Recognition of a SUEL-type lectin domain by an antibody Fv

The site on this target, a SUEL-type lectin domain-containing protein from Brassicaceae, posed a problem of mixed chemistry. An arginine and a lysine projected from one helical stretch, acidic residues from another, and leucine, valine and methionine side chains lay among them. A binder had to cover nonpolar surface while accommodating charges of both signs.

Target sequence: MTRISCDKPKYVITKITFAEYGNPTGTCGDFRHGNCSAPATLRLVKKNCLGKPKCVLLVTDEMFGPSHCKGAPMLAVQATCTIA

Starting heavy and light variable domains: VH: EVQLVQSGAEVKKPGESLRISCKGSGYIFTSAIISWVRQMPGKGLEWMGRIDPADSETNYSPSFQGHVTLSADKSISTAYLQWSSLKASDTAIYYCARSLFTLPGTFMSWGQGTLVTVSS VL: DIQMTQSPSSLSASVGDRVTITCRASQSIDDDLNWYQQKPGKAPKLLIYAADVLKSGVPSRFSGRLSGTDFTLTISSLQPEDFATYYCQQAYSTPYTFGQGTKVEIK

Folding the sequences together gives this model.
């Protein structure tokens, strides 16, 4: 389970600048895609999070579809918040 | 392995009450939404309503509002569909289905169905 | 309520055929469209959600596509185990609604 929230009152998530359910690398502000991923991840993160001050995401194949990774897949998300 | 196991077939008369059950296993019961879906003999699928077992919040299809009651007992991971007074037109197979709370209208897992027969 | 109109109501096909089933929404539902398979005496089984996301364990011969309010399920090479009834269902708003079903039979 991963939580994304805006820090300031009246701010909402307006853009998802990175999303991968697979084997992403890096840290916030510098995420990079790995070599396996669930292709619908960005679209599903947008569906759950855009327009909200916060959202909760389930980090599972059931949520995002199969990642086809050899190891346990991980989720990396980067978002932009702006005033509503 | 996610499983939804429903109570057995029922034969009832009009006017009788009935409660059927759906027991979930292999997942955290309160992390998911339970919907009920009716299938009349030889017909398609109709969504009846859903319950969030975490807080017992319900949402009913207008076609079923006031005719059935949805409830859940999270201590035994079980959801219920209940009629106070059955009608012959209630004869159908009833399915429970599990959704992620992030995809509440997507029925990921289904129970085996419960046949309810209501006749004089 | 959002009406889902599914076509055809039934079709006959041979093993190896490419089969396409269509579903039209009465209003915009974004990509909130699911496809289910139901065999006689069995519960429905989710195949595809969010219009084109294949559920884990579903064979890759199944695919989904959308254009506006028109959605298609395609089976690229029909197999003996694919003879079933298929339902589309919108997940955009309550009440969630299903198409009337498409029965796929062996020719």
């Amino acid at each position: 389970m991963t939580r994304i929230s805006c820090d300031k009152p009246k701010y909402v998530i307006t853009k998802i600048t990175f999303a991968e359910y697979g084997n992403p690398t890096g840290t916030c502000g510098d995420f990079r895609h790995g070599n396996c991923s669930a292709p619908a991840t960005l679209r599903l993160v947008k569906k759950n999070c855009l327009g909200k001050p916060k959202c909760v995401l389930l980090v599972t194949d059931e949520m995002f579809g199969p990642s086809h990774c050899k190891g346990a897949p991980m989720l990396a998300v980067q978002a932009t918040c702006t005033i509503a | 392995e996610v499983q939804l196991v429903q109570s057995g077939a029922e034969v009832k008369k009009p006017g009788e009450s009935l409660r059927i059950s759906c027991k979930g296993s292999g997942y955290i019961f309160t992390s998911a939404i339970i919907s009920w879906v009716r299938q009349m003999p030889g017909k398609g699928l109709e969504w009846m309503g859903r319950i969030d077992p975490a807080d017992s919040e319900t949402n009913y299809s207008p076609s079923f509002q006031g005719h059935v009651t949805l409830s859940a007992d999270k201590s035994i991971s079980t959801a219920y569909l209940q009629w106070s007074s059955l009608k012959a037109s209630d004869t159908a197979i009833y399915y429970c289905a599990r959704s992620l709370f992030t995809l509440p209208g997507t029925f990921m897992s289904w129970g085996q169905g419960t046949l309810v027969t209501v006749s004089s | 309520d959002i009406q889902m109109t599914q076509s055809p109501s039934s079709l006959s096909a041979s093993v190896g055929d490419r089969v396409t089933i269509t579903c039209r929404a009465s209003q915009s539902i974004d990509d909130d469209l699911n496809w289910y398979q139901q065999k006689p005496g069995k519960a429905p089984k989710l195949l595809i959600y969010a219009a084109d996301v294949l559920k884990s364990g579903v064979p890759s011969r199944f695919s989904g596509r959308l254009s506006g309010t028109d959605f298609t399920l395609t089976i690229s090479s029909l197999q003996p185990e694919d003879f079933a009834t298929y339902y589309c269902q919108q997940a955009y708003s309550t009440p969630y609604t299903f198409g009337q079903g498409t029965k796929v039979e062996i020719k």

Both the structures and the binding outcomes described here came from computation, and none was measured. Residues are numbered sequentially along each chain rather than by an antibody convention, and binder residues are labelled heavy or light.

In the starting model, the heavy CDR3 loop lay against target Met1, Val56, Leu58, Glu62 and Met63. The light chain met target Arg43 and Lys47 with three aspartates and reached the target backbone with a framework tyrosine. Each variant was made from the current lead, initially this design, and compared with it.

(1) Heavy T102Y and light D32Y together had a strongly negative predicted effect. Heavy Thr102 had rested against target Leu58 and Met63, while light Asp32 had formed a salt bridge with target Lys47. The variant could not be placed reliably. Crowding by the new rings and loss of the charge pair were both plausible causes.

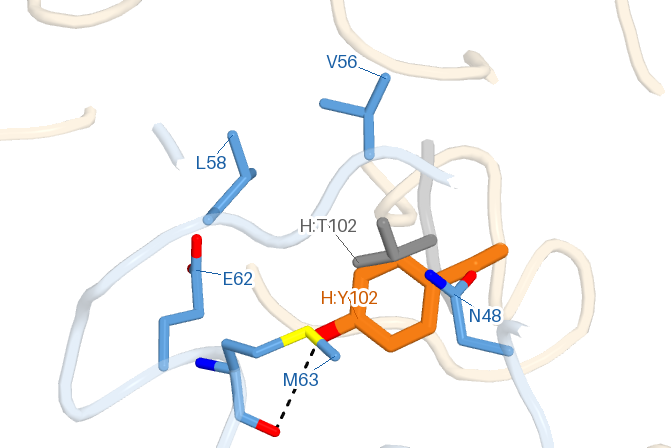
Heavy T102Y near target Leu58 and Met63, with the old side chain gray, the new one orange and target residues blue. Here and below, any dashes link polar atoms that lie close in one sampled model; the text goes by what most predictions agree on, which may be fewer bonds.

(2) For light D52G, in CDR2, the predicted effect was negative. The aspartate had paired with target Arg43, which glycine only grazed. A new contact between light Val53 and target Ala40 apparently did not make up for the missing salt bridge.

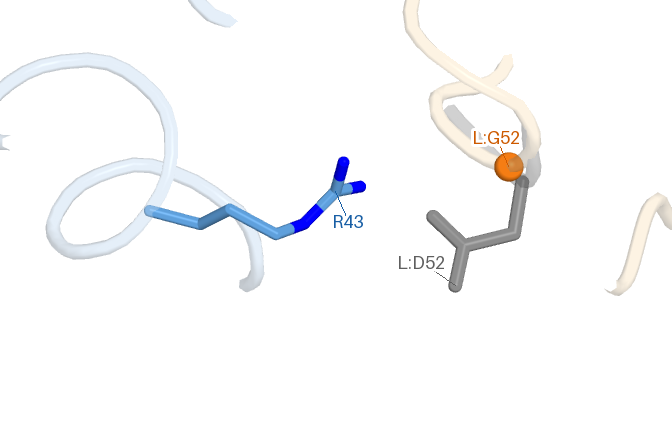
Light D52G beside target Arg43.

(3) Combining light Y49H with light D52S gave a large negative predicted effect. Light Tyr49 had hydrogen-bonded to the backbone of target Glu62, Met63 and Gly65, and light Asp52 had neutralized target Arg43. Histidine is shorter than tyrosine and serine is uncharged, but no dependable complex emerged to show what either did.

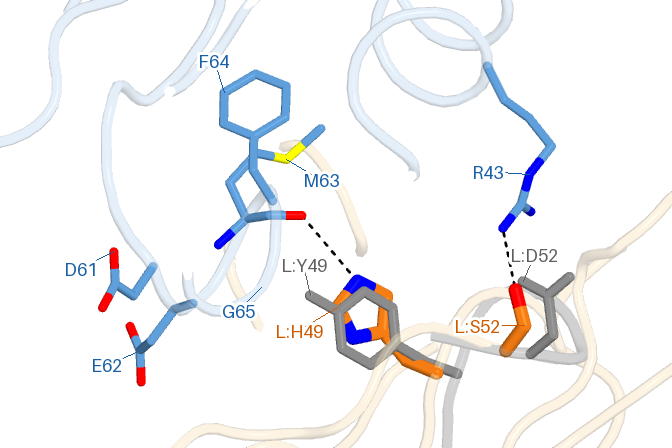
Light Y49H and D52S with target Arg43, Glu62, Met63 and Gly65.

(4) The predicted effect of heavy T102A was negative. Alanine kept the threonine's contact with target Met63 but no longer reached target Leu58, and neighbouring heavy Phe101 lost target Val56. The threonine therefore seemed to fill space and help seat the loop on this nonpolar patch.

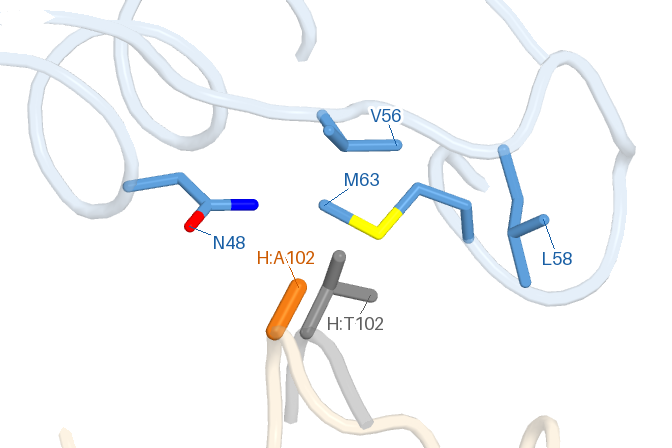
Heavy T102A near target Val56, Leu58 and Met63.

(5) Heavy L100A was paired with heavy F101T, and the predicted effect was sharply negative. The leucine had covered target Leu58, Glu62 and Met63, and the phenylalanine target Met1, Val56 and Leu58. No credible binding geometry remained, probably because the smaller side chains offered much less hydrophobic surface, although their separate shares were unknown.

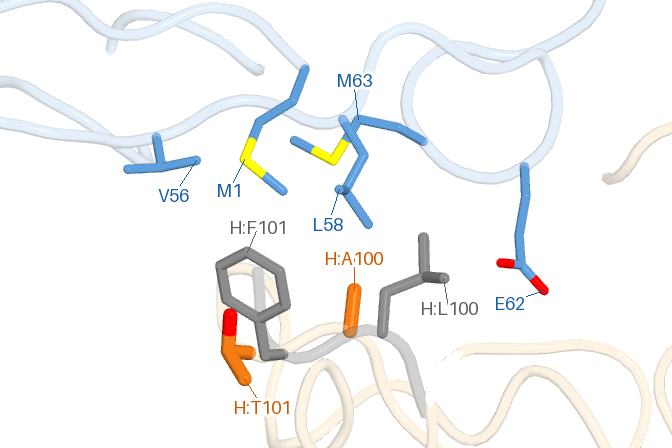
Heavy L100A and F101T with target Met1, Val56, Leu58, Glu62 and Met63.

(6) With heavy R98K and light V53H, the predicted effect was strongly negative. Heavy Arg98 had made a salt bridge to target Glu62, whereas light Val53 had only brushed target Ala40, Arg43, Phe64 and Gly65. Lysine preserves charge with different geometry, and histidine adds polar bulk. The model was too uncertain to implicate either.

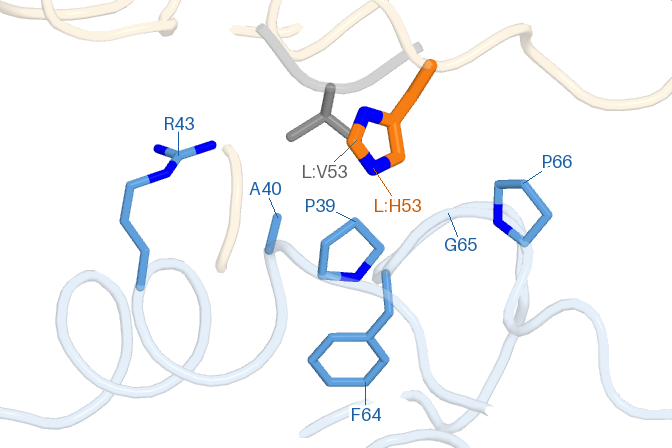
Light V53H among target Ala40, Arg43, Phe64 and Gly65.

(7) Light D32H, in CDR1, had a negative predicted effect. The salt bridge to target Lys47 gave way to a marginal contact, as might be expected when a mostly neutral ring replaces a carboxylate facing a cation.

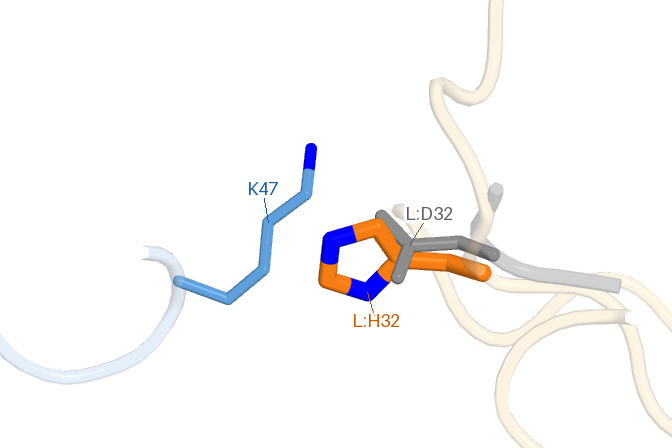
Light D32H beside target Lys47.

(8) Light D31P and light D52F produced a large negative predicted effect. Light Asp31 had lain against target Arg43 and formed salt bridges with both it and target Lys47, while light Asp52 had also paired with that arginine. The variant found no trustworthy placement. Losing two charges was a likely cause, and proline may also have strained the loop.

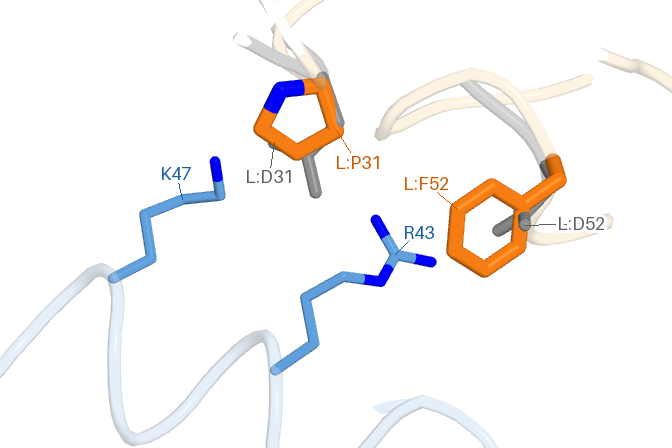
Light D31P and D52F laid onto the earlier design's pose, with target Arg43 and Lys47.

(9) The framework edit light Y49F had a positive predicted effect. Removing the hydroxyl ended the hydrogen bonds to the backbone of target Glu62, Met63 and Gly65, and the ring instead settled against target Met63. A buried hydroxyl must give up its water, and here its bonds may not have repaid that cost. This variant became the current lead.

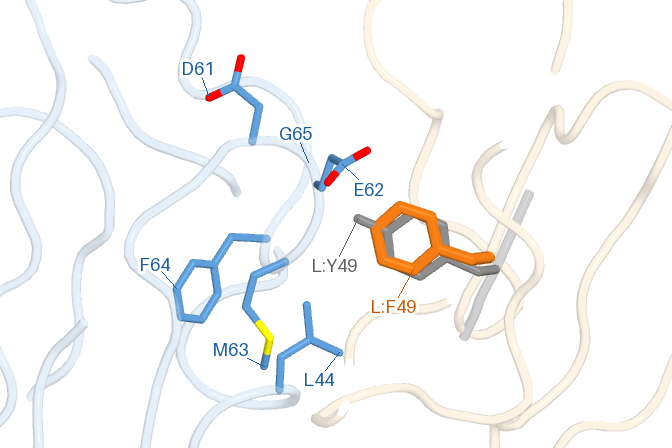
Light Y49F with target Glu62, Met63 and Gly65.

(10) When light D31E accompanied light F49P, the predicted effect was strongly negative. Light Asp31 had engaged target Arg43 and Lys47, and light Phe49 target Met63, but the new contacts could not be assigned. Glutamate retained the charge, whereas proline removed an aromatic ring and restricted the framework backbone. Neither edit was tested alone here.

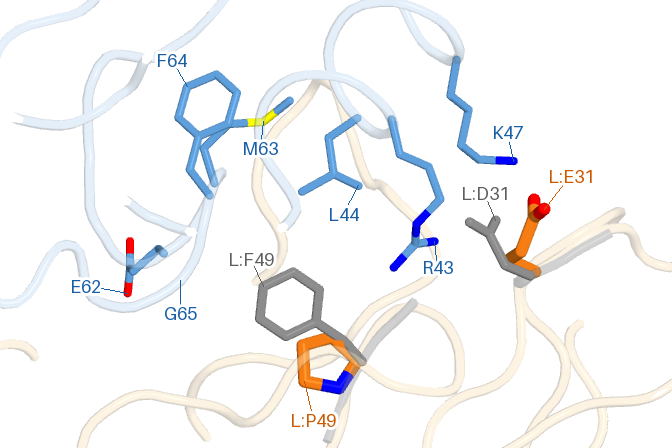
Light D31E and F49P with target Arg43, Lys47 and Met63.

(11) Heavy L100Y with the reversion light F49Y gave a sharply negative predicted effect. Both original side chains had touched target Met63, and the leucine also target Leu58 and Glu62. No reliable complex was obtained. The reversion undid the gain of variant 9, and the larger, more polar residue in the heavy loop may have added a penalty.

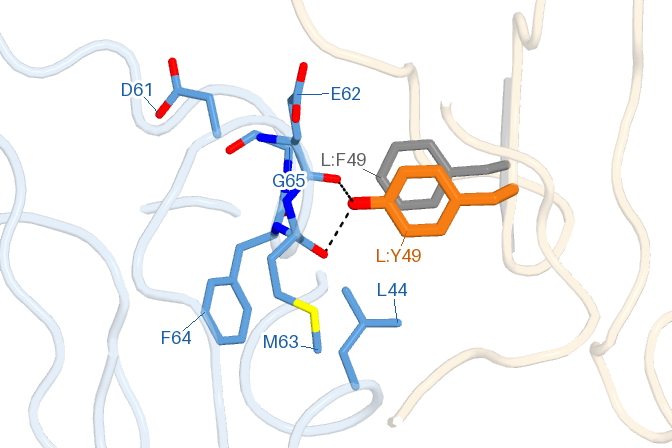
Light F49Y near target Glu62, Met63 and Gly65.

(12) For heavy M108Q together with light A50F, the predicted effect was positive. Glutamine preserved the methionine's packing against target Glu62 and added a hydrogen bond to its backbone. Light Phe50 exchanged the alanine's backbone hydrogen bond to target Arg43 for packing against target Arg43, Leu44 and Lys47, whose aliphatic portions can suit a ring. Light Asp31 lost its packing against target Arg43 and its salt bridge to target Lys47, which paired with light Asp30 instead. Both edits were carried forward, with their individual contributions unresolved.

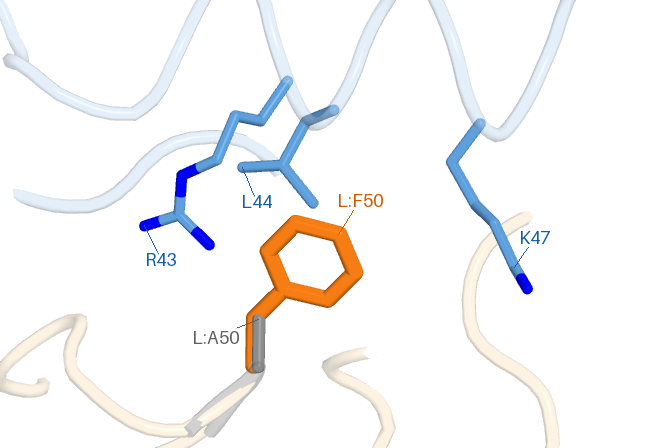
Light A50F with target Arg43, Leu44 and Lys47.

(13) Heavy D52I and light D31E had a positive predicted effect. Heavy position 52, in CDR2, made no persistent target contact before or after, and light Glu31 kept the aspartate's salt bridge to target Arg43. The contacts thus did not explain the gain. Both edits entered the current lead.

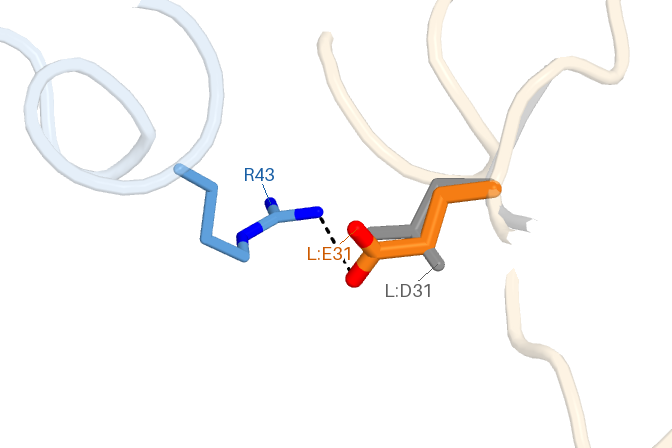
Light D31E beside target Arg43.

(14) The reversion light F50A, joined by light V53I, had a negative predicted effect. Alanine recovered its backbone hydrogen bond to target Arg43, but the ring's contacts with target Arg43, Leu44 and Lys47 disappeared. Isoleucine reached target Ala40 and Leu44, and light Phe49 gained target Gly65. These additions may have failed to replace the ring, or the isoleucine may itself have been unfavorable.

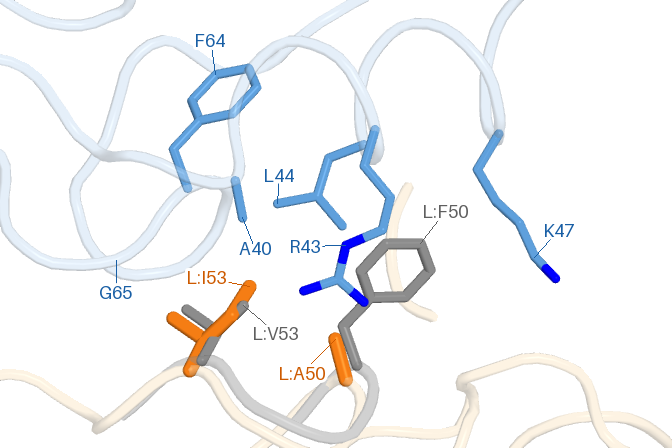
Light V53I and F50A with target Ala40, Arg43, Leu44 and Lys47.

(15) On its own, light V53F had a large negative predicted effect. Valine had sat at the edge of contact with target Ala40, Arg43, Phe64 and Gly65, and with phenylalanine no convincing arrangement was found. This suggested that there was too little room for a ring.

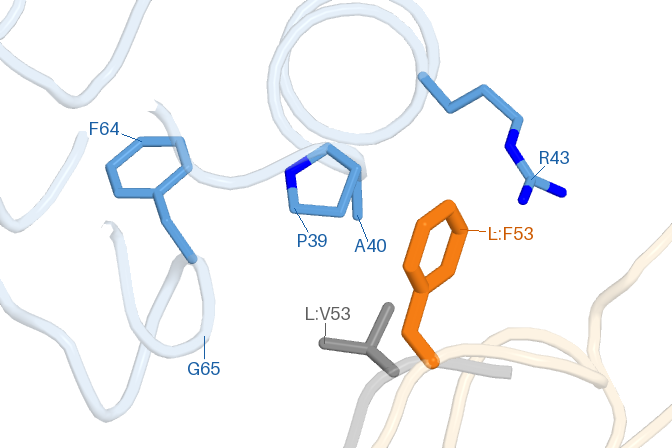
Light V53F among target Ala40, Arg43, Phe64 and Gly65.

(16) The predicted effect of heavy L100Y plus heavy Q108I was strongly negative. Tyrosine kept target Leu58 and Glu62 and hydrogen-bonded to the latter, but lost target Met63, while heavy Phe101 lost target Leu58. Isoleucine gave up the glutamine's bond to the target Glu62 backbone and scarcely reached that residue. One new hydrogen bond apparently could not offset these combined losses.

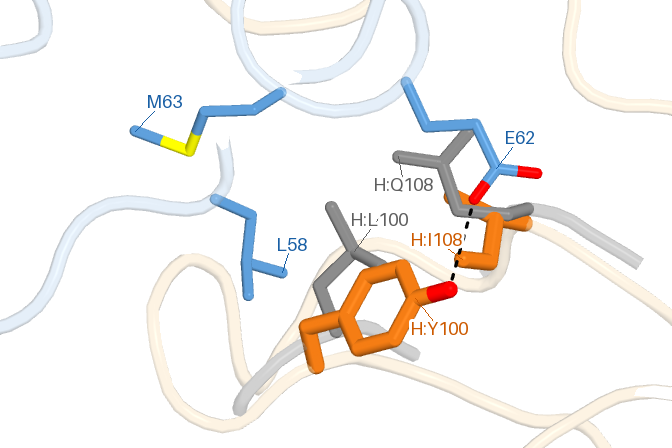
Heavy L100Y and Q108I with target Leu58, Glu62 and Met63.

(17) Light V53L gave a strongly negative predicted effect. Leucine packed against target Ala40, which valine had only skimmed, while light Phe49 gained target Gly65 and light Phe50 gained target Ala40. Added contacts did not account for the decline, though the longer side chain may have shifted the fit unfavorably.

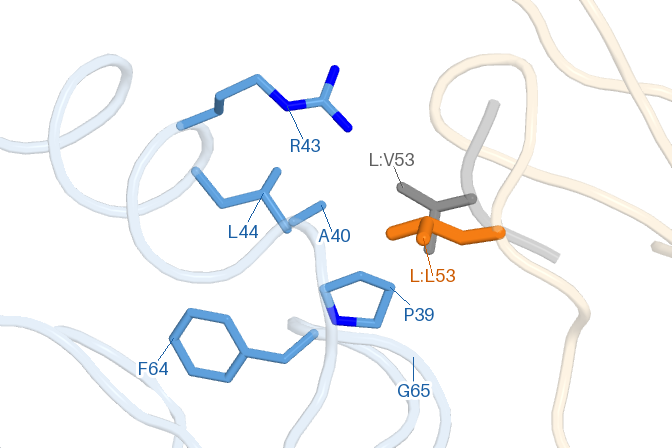
Light V53L near target Ala40, Arg43, Leu44 and Gly65.

The best design overall was variant 13, carrying heavy D52I and M108Q and light D31E, Y49F and A50F. Its predicted binding was far better than that of the start, and its interface was modelled with confidence.

Final sequence: VH: EVQLVQSGAEVKKPGESLRISCKGSGYIFTSAIISWVRQMPGKGLEWMGRIIPADSETNYSPSFQGHVTLSADKSISTAYLQWSSLKASDTAIYYCARSLFTLPGTFQSWGQGTLVTVSS VL: DIQMTQSPSSLSASVGDRVTITCRASQSIDEDLNWYQQKPGKAPKLLIFFADVLKSGVPSRFSGRLSGTDFTLTISSLQPEDFATYYCQQAYSTPYTFGQGTKVEIK

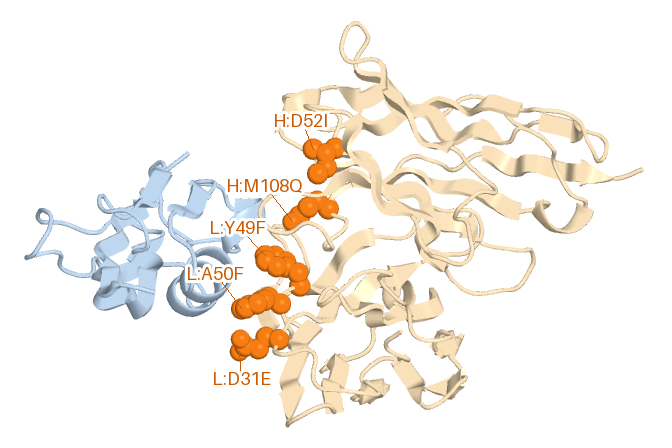
The whole final complex, with the target pale blue, the binder pale orange and side chains that differ from the start as orange spheres.

Against this target, the predictions favored a closely fitted, largely nonpolar heavy CDR3. Heavy Leu100, Phe101, Thr102 and Leu103 covered the patch around target Leu58 and Met63, while heavy Arg98 and Gln108 offered target Glu62 a positive charge and an amide. On the light chain, they favored carboxylates at positions 31, 32 and 52 facing target Arg43 and Lys47. They also favored phenylalanine at light 49 against target Met63 and, as part of a paired edit, at light 50 against target Arg43, Leu44 and Lys47.

The predictions argued against removing those carboxylates, trimming heavy Thr102, or enlarging light Val53. Variants that shrank heavy Leu100 and Phe101 together, or put tyrosine at heavy 100 or 102 alongside another edit, also fared poorly. An extra contact or hydrogen bond did not by itself ensure better predicted binding, and side-chain size and charge had to suit each part of the site.